# Nanobody edits at the helical face of a copper chaperone

Target, a cytochrome c oxidase copper chaperone from leotiomyceta (possibly one domain of it): MRSTAPAAPAPIQAVASPNADTTSKPKPCCVCKDEKSVRDECMLMSKAANPEEDCQTTIQQYRACMETFGFKV

Starting nanobody: QVQLVESGGGLVQAGGSLRLSCAASGYTDSIAIMGWFRQAPGKEREGVAAMYTDDGKTLYADSVKGRFTISRDKGKNTVYLQMDSLKPEDTATYYCAAFDDDTGDYKEPHWGQGTQVTVSS

Backbone model:
Amino acid sequence: MRSTAPAAPAPIQAVASPNADTTSKPKPCCVCKDEKSVRDECMLMSKAANPEEDCQTTIQQYRACMETFGFKV
Amino acid sequence: QVQLVESGGGLVQAGGSLRLSCAASGYTDSIAIMGWFRQAPGKEREGVAAMYTDDGKTLYADSVKGRFTISRDKGKNTVYLQMDSLKPEDTATYYCAAFDDDTGDYKEPHWGQGTQVTVSS
Repeated sequence: MRSTAPAAPAPIQAVASPNADTTSKPKPCCVCKDEKSVRDECMLMSKAANPEEDCQTTIQQYRACMETFGFKV
Repeated sequence: QVQLVESGGGLVQAGGSLRLSCAASGYTDSIAIMGWFRQAPGKEREGVAAMYTDDGKTLYADSVKGRFTISRDKGKNTVYLQMDSLKPEDTATYYCAAFDDDTGDYKEPHWGQGTQVTVSS
């Protein structure tokens, strides 16, 4: 049984961090735009009282895409 | 602070048209999405149309596709909702909303005060 979700952002972005990719990564604004658009459309246009429950598939698809670039969302 | 002011609502017969305007003022640099929501009495607020401020891509609810068009002026601080082929079911209070960039927090946009649209049969 899980006790809590992860809460705090990690302060791993110190100078000369060794966990960076071997290439420079794109910025969060500029990847996964199709997935972001699908999530946004679901979240904004949902008629549910809790759109987050209604849109779980689109949220997870965007999150999965962003994770391949090293971004947490 | 961001302030949103809607205008253009009113009473119109079914089949008619209205154009809503939403002027944004104040500190608007962080706004990523502007859009329109509506709420009829006894119903949940629902999204109608939205536009990304960076590239102008539009999103629409299925119930309004082909009838409503979101657009903006060249200054990009005013968005419009052109509502054609209006039906009595479109009767609602219409709210402008502005969402800050990339927070993922859809529940706390900036809201306008609302403008009433009434479509009579």

The site was a largely helical face of the target, where charged Arg39, Asp40 and Glu41 lay near hydrophobic Met43 and Leu44. Both chains are numbered sequentially, without an antibody scheme. All structures and binding effects here were model predictions, and experiments might show otherwise.

## The helix around target Asp40

The first step put leucine in place of CDR2 Tyr52, which had packed against target Asp40 and hydrogen-bonded to it. The design ranked lower. No reliable binding arrangement emerged, possibly because leucine could not supply that bond.

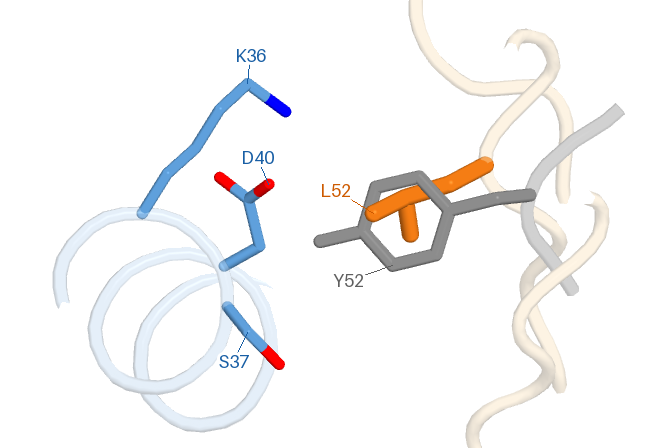
Leucine in place of Tyr52 near target Ser37 and Asp40, with the old side chain gray, the new one orange and target residues blue. The close-ups each come from a single predicted structure, whose polar contacts are dashed; the text counts only contacts that most of the models share.

Leucine in place of CDR3 Tyr106 removed a side chain from a residue that had hydrogen-bonded to target Arg39 and Asp40 and lain against both, plus Met43 and Leu44. Predicted binding was about unchanged, and the starting design remained the running best. Leucine covered the same residues, while the binder's Gly104 backbone gained a bond to Arg39, perhaps offsetting those lost.

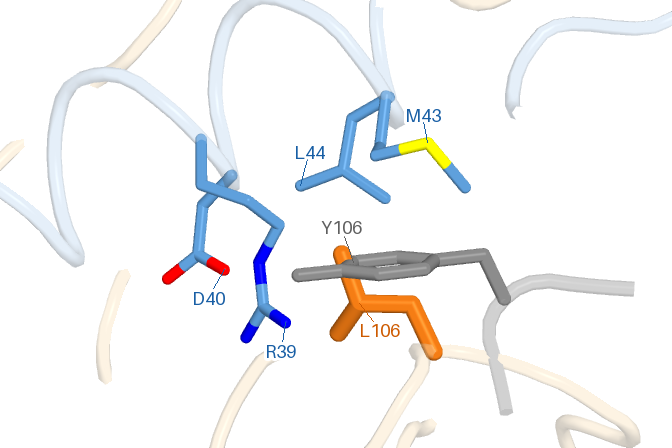
Leucine in place of Tyr106, with target Arg39, Asp40, Met43 and Leu44.

The next step combined tyrosine in place of CDR1 Ile33, glutamine in place of Tyr52 and histidine in place of CDR2 Leu59. The old residues had touched, respectively, target Leu44, Asp40, and both Asp40 and Glu41. The combination was expected to reduce affinity greatly. The complex could not be modelled reliably, and no single edit could be blamed.

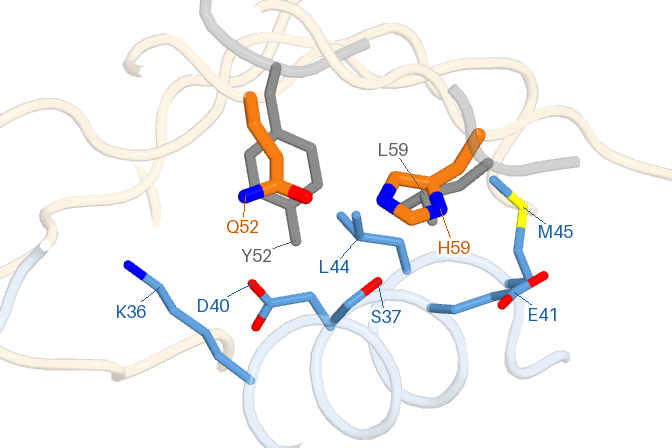
Histidine in place of Leu59 and glutamine in place of Tyr52, near target Asp40, Glu41 and Leu44.

## CDR3 beside target Arg39

Asparagine in place of Thr103 altered a position with no consistent target contact. It was predicted to boost binding and joined the running best. Asn103 only grazed target Arg39, Tyr62 and Val73, but the binder's Tyr60 backbone bonded to target Glu41, and its Ala61 met target Met45. The benefit may therefore have come indirectly, through better seating.

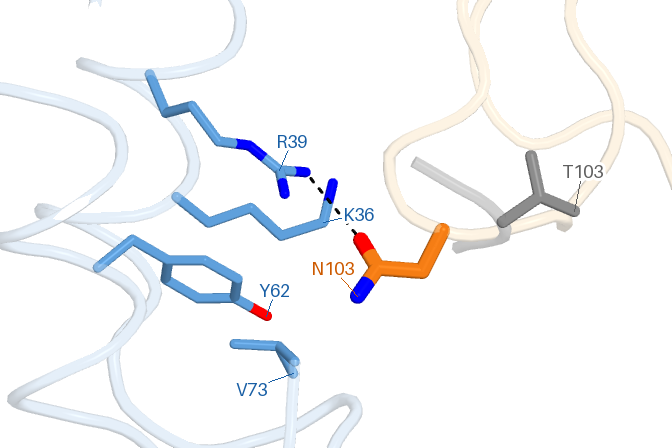
Asparagine in place of Thr103, with target Arg39, Tyr62 and Val73.

Leucine in place of Tyr106 was then tried on this background, where the tyrosine bonded to target Arg39 and Asp40 and rested on Asp40, Met43 and Leu44. The design ranked higher, and the edit was kept. The binder shifted, with Leu106 covering all four residues. Its Phe37 reached target Leu44, Asn103 met target Pro28, and the Gly104 backbone bonded to Arg39, although the Tyr60 and Ala61 contacts disappeared. Leucine's value apparently depended on the neighboring residue at 103.

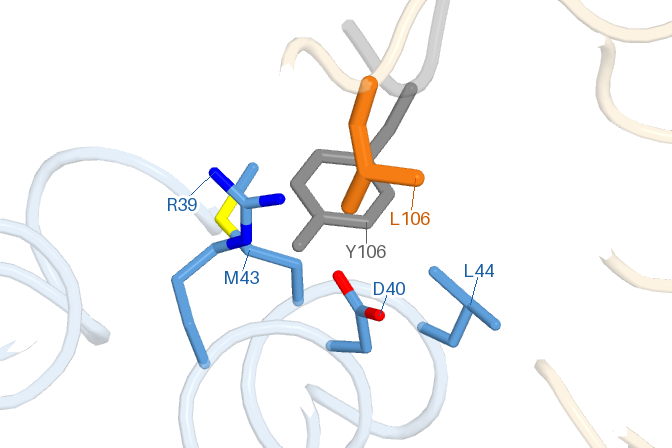
Leucine in place of Tyr106 near target Arg39, Asp40, Met43 and Leu44, with the old binder overlaid on the new pose.

Glutamate in place of Asp101 lengthened a side chain that had just brushed target Cys29. Predicted binding diminished sharply. Glu101 formed a salt bridge with target Lys36 but also approached target Asp40, and the binder's Leu106 lost target Met43. In this arrangement, repulsion between the acids may have outweighed the bridge.

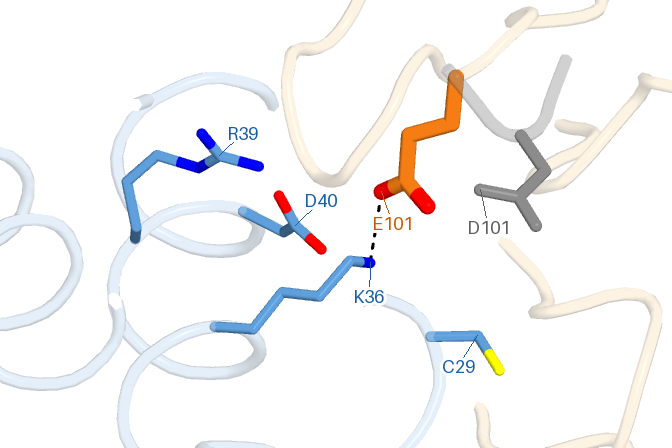
Glutamate in place of Asp101, with target Cys29, Lys36 and Asp40.

## The CDR loops across the site

One step combined tryptophan in place of Asp54, threonine in place of Leu59 and glutamate in place of Gly104. On the target, Asp54 had paired with Lys33, Leu59 had covered Asp40 and Glu41, and the Gly104 backbone had bonded to Arg39. The design ranked far lower. Trp54 found no lasting partner and Thr59 retained only Glu41, while Glu104 kept the backbone bond and added one to target Tyr62. The CDR2 losses could have mattered, but the edits were not separated.

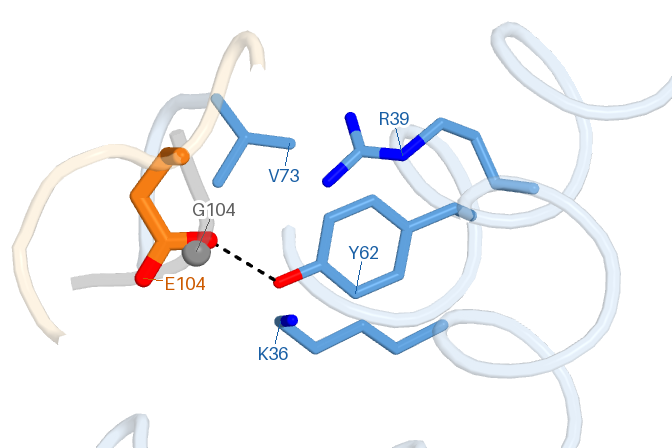
Glutamate in place of Gly104, with target Arg39 and Tyr62.

Tryptophan in place of Leu106 enlarged the residue lying on target Arg39, Asp40, Met43 and Leu44. It was expected to reduce affinity substantially. Trp106 lost Asp40, and although new salt bridges formed elsewhere, those from binder Glu46 to target Lys47 and binder Asp54 to target Lys33 broke. The bulky double ring probably unseated the nanobody.

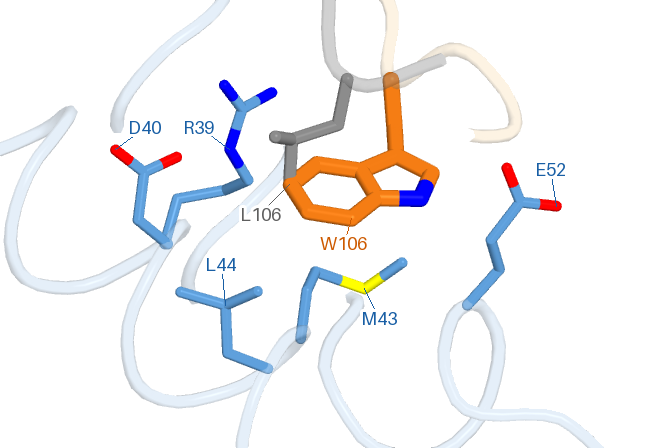
Tryptophan in place of Leu106, with target Arg39, Asp40, Met43 and Leu44.

Valine in place of Ile33 shortened a residue that lightly touched target Lys36, Asp40 and Leu44. This edit was predicted to diminish binding. Val33 made no steady contact and, despite gains elsewhere, the binder's Leu106 lost target Met43. Valine may have been too short to fill this space.

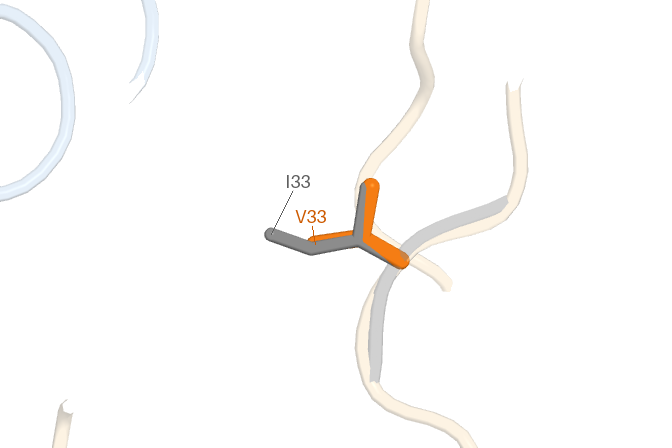
Valine in place of Ile33, with the old binder overlaid on the new pose and no target residue near enough to draw.

Leucine in place of Ala50 came with isoleucine in place of Asn103 and aspartate in place of Gly104. Ala50 had grazed target Leu44 and Met45, Asn103 had rested on target Pro28, and Gly104 had bonded to target Arg39. Together the edits ranked far lower. Leu50 packed more fully and Ile103 added target Phe71 and Val73, but Asp104 lost steady contact. The extra hydrophobic packing did not rescue the combination, possibly because the CDR3 backbone was disturbed.

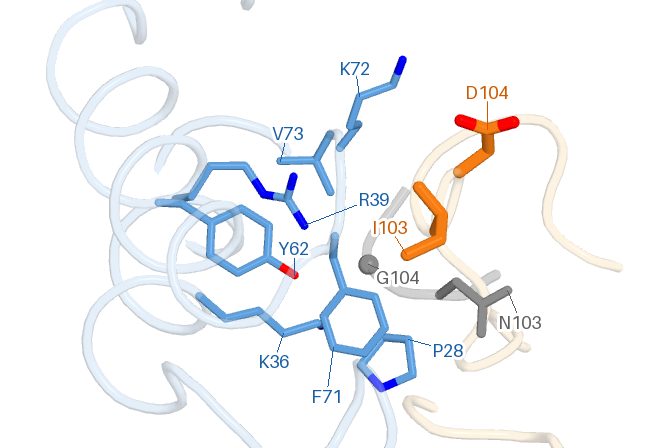
Isoleucine in place of Asn103 and aspartate in place of Gly104, near target Pro28, Arg39, Phe71 and Val73.

## The middle of CDR3

Aspartate in place of Asn103 added a charge against target Pro28. Expected affinity stayed about level, and asparagine was retained. Asp103 kept the proline contact, though binder Asp54 lost target Lys33. The similar shapes of the two side chains may have mattered more than their charge.

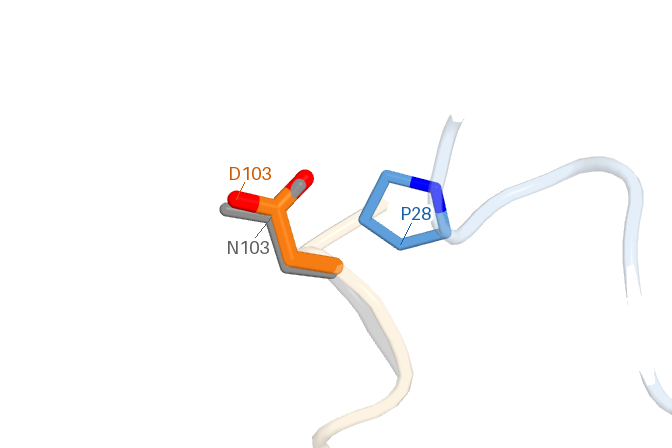
Aspartate in place of Asn103, with target Pro28.

Serine in place of Gly104 added a small side chain where the backbone bonded to target Arg39. The design ranked much lower. That bond survived and some contacts appeared elsewhere, but the binder's Asp54, Leu59 and Asn103 lost target Lys33, Asp40 and Pro28, respectively. Such scattered losses suggested that glycine allowed a loop shape that positioned the whole nanobody.

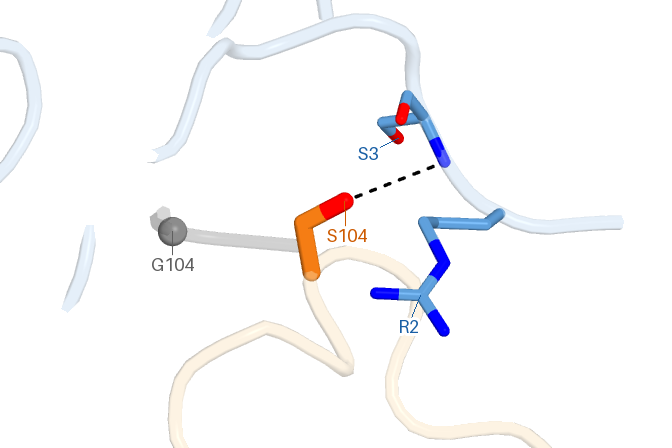
Serine in place of Gly104 near target Arg2 and Ser3, with the old binder overlaid on the new pose.

Arginine in place of Gly104 put a long, positive side chain at the same Arg39 contact. It was predicted to diminish binding. Arg104 merely brushed target Arg39, the backbone bond disappeared, and the Asp54 and Leu59 contacts were lost as before. Since arginine cost less than serine, losing glycine's flexibility seemed a better explanation than bulk alone.

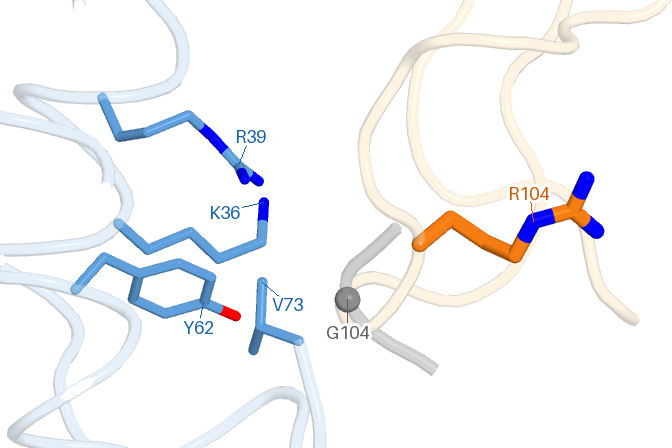
Arginine in place of Gly104, with target Lys36, Arg39 and Tyr62.

Another step combined lysine in place of Gly104, glutamate in place of Asp105 and threonine in place of Leu106. All three old residues had met target Arg39, Asp105 only lightly, and Leu106 had also covered target Asp40, Met43 and Leu44. Expected affinity fell steeply. None of the replacements held a steady contact, consistent with this stretch lifting away, though their separate effects were unknown.

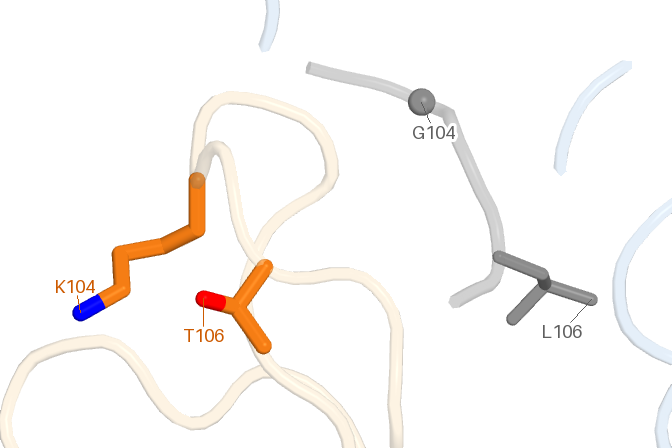
Threonine in place of Leu106 and lysine in place of Gly104, with the old binder overlaid on the new pose and no target residue near enough to draw.

## CDR1 and the flanks of CDR3

Glycine in place of Ser30, leucine in place of Ile33 and asparagine in place of Asp105 were introduced together. Ser30 had lacked steady contact, Ile33 had grazed target Lys36, Asp40 and Leu44, and Asp105 had brushed target Arg39 and Val73. The set was expected to enhance affinity and became the running best. Gly30 stayed clear, Leu33 skimmed Leu44, and Asn105 hydrogen-bonded to Arg39. The binder's Tyr52 and Leu59 gained target Ser37 and its Tyr60 bond returned, while some packing on target Pro28, Asp40 and Met43 was lost. The new bonds plausibly helped, but no edit could be credited alone.

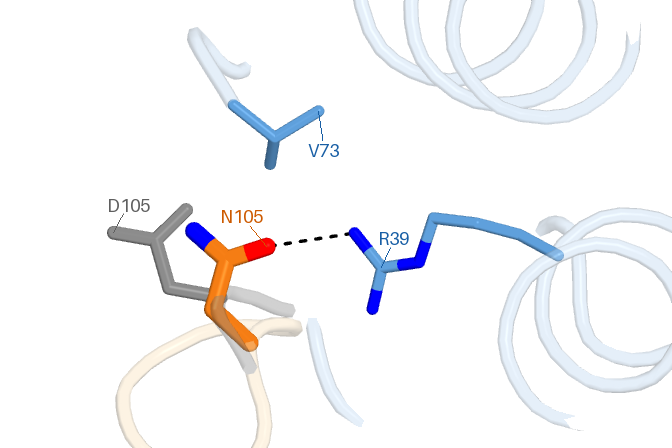
Asparagine in place of Asp105, with target Arg39 and Val73.

Glutamate in place of Asp101 was tried again, with the aspartate now salt-bridged to target Lys36. The design ranked about the same, so aspartate stayed. Glu101 preserved the bridge without the earlier close approach to target Asp40, which may explain why it was tolerated here.

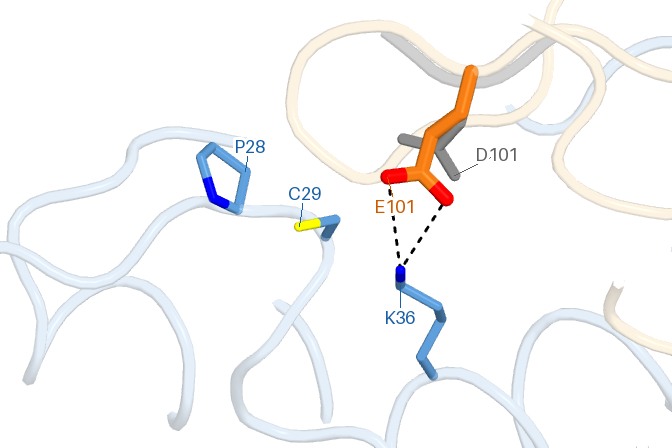
Glutamate in place of Asp101 near target Pro28, Cys29 and Lys36, with the old binder overlaid on the new pose.

## What the target wants from a binder

The best design carried Gly30, Leu33, Asn103, Asn105 and Leu106. It ranked far higher than the start, and its interface was predicted with confidence.

Best design: QVQLVESGGGLVQAGGSLRLSCAASGYTDGIALMGWFRQAPGKEREGVAAMYTDDGKTLYADSVKGRFTISRDKGKNTVYLQMDSLKPEDTATYYCAAFDDDNGNLKEPHWGQGTQVTVSS

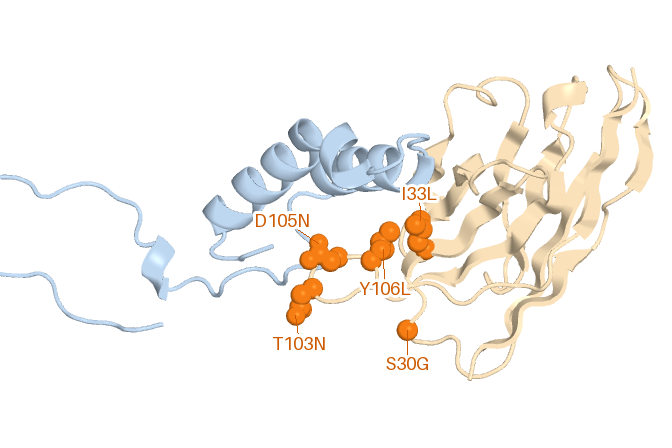
The final complex, with the target pale blue, the binder pale orange and side chains that differ from the start as orange spheres.

The predictions favored a hydrophobic cover for target Leu44, supplied by the binder's Phe37, Phe99 and Leu106, with its Ala61 on target Met45. Along the helix, binder Tyr52 hydrogen-bonded to target Asp40, and binder Leu59 lay across target Ser37, Asp40 and Glu41. Target Arg39 took hydrogen bonds from the binder's Gly104 backbone and Asn105, while the binder's Gly47 and Tyr60 backbones bonded to target Leu44 and Glu41. Complementary charges ringed the site, with binder Glu46, Asp54, Lys57 and Asp101 pairing with target Lys47, Lys33, Asp34 and Lys36, respectively.

In the binder, the models preferred tyrosine at 52, asparagine or aspartate at 103, glycine at 104 and, once Asn103 was present, leucine at 106. They disfavored every tested replacement of Gly104, tryptophan at 106, valine at 33 and an acid reaching toward target Asp40. New contacts often failed to improve the ranking when established ones were lost.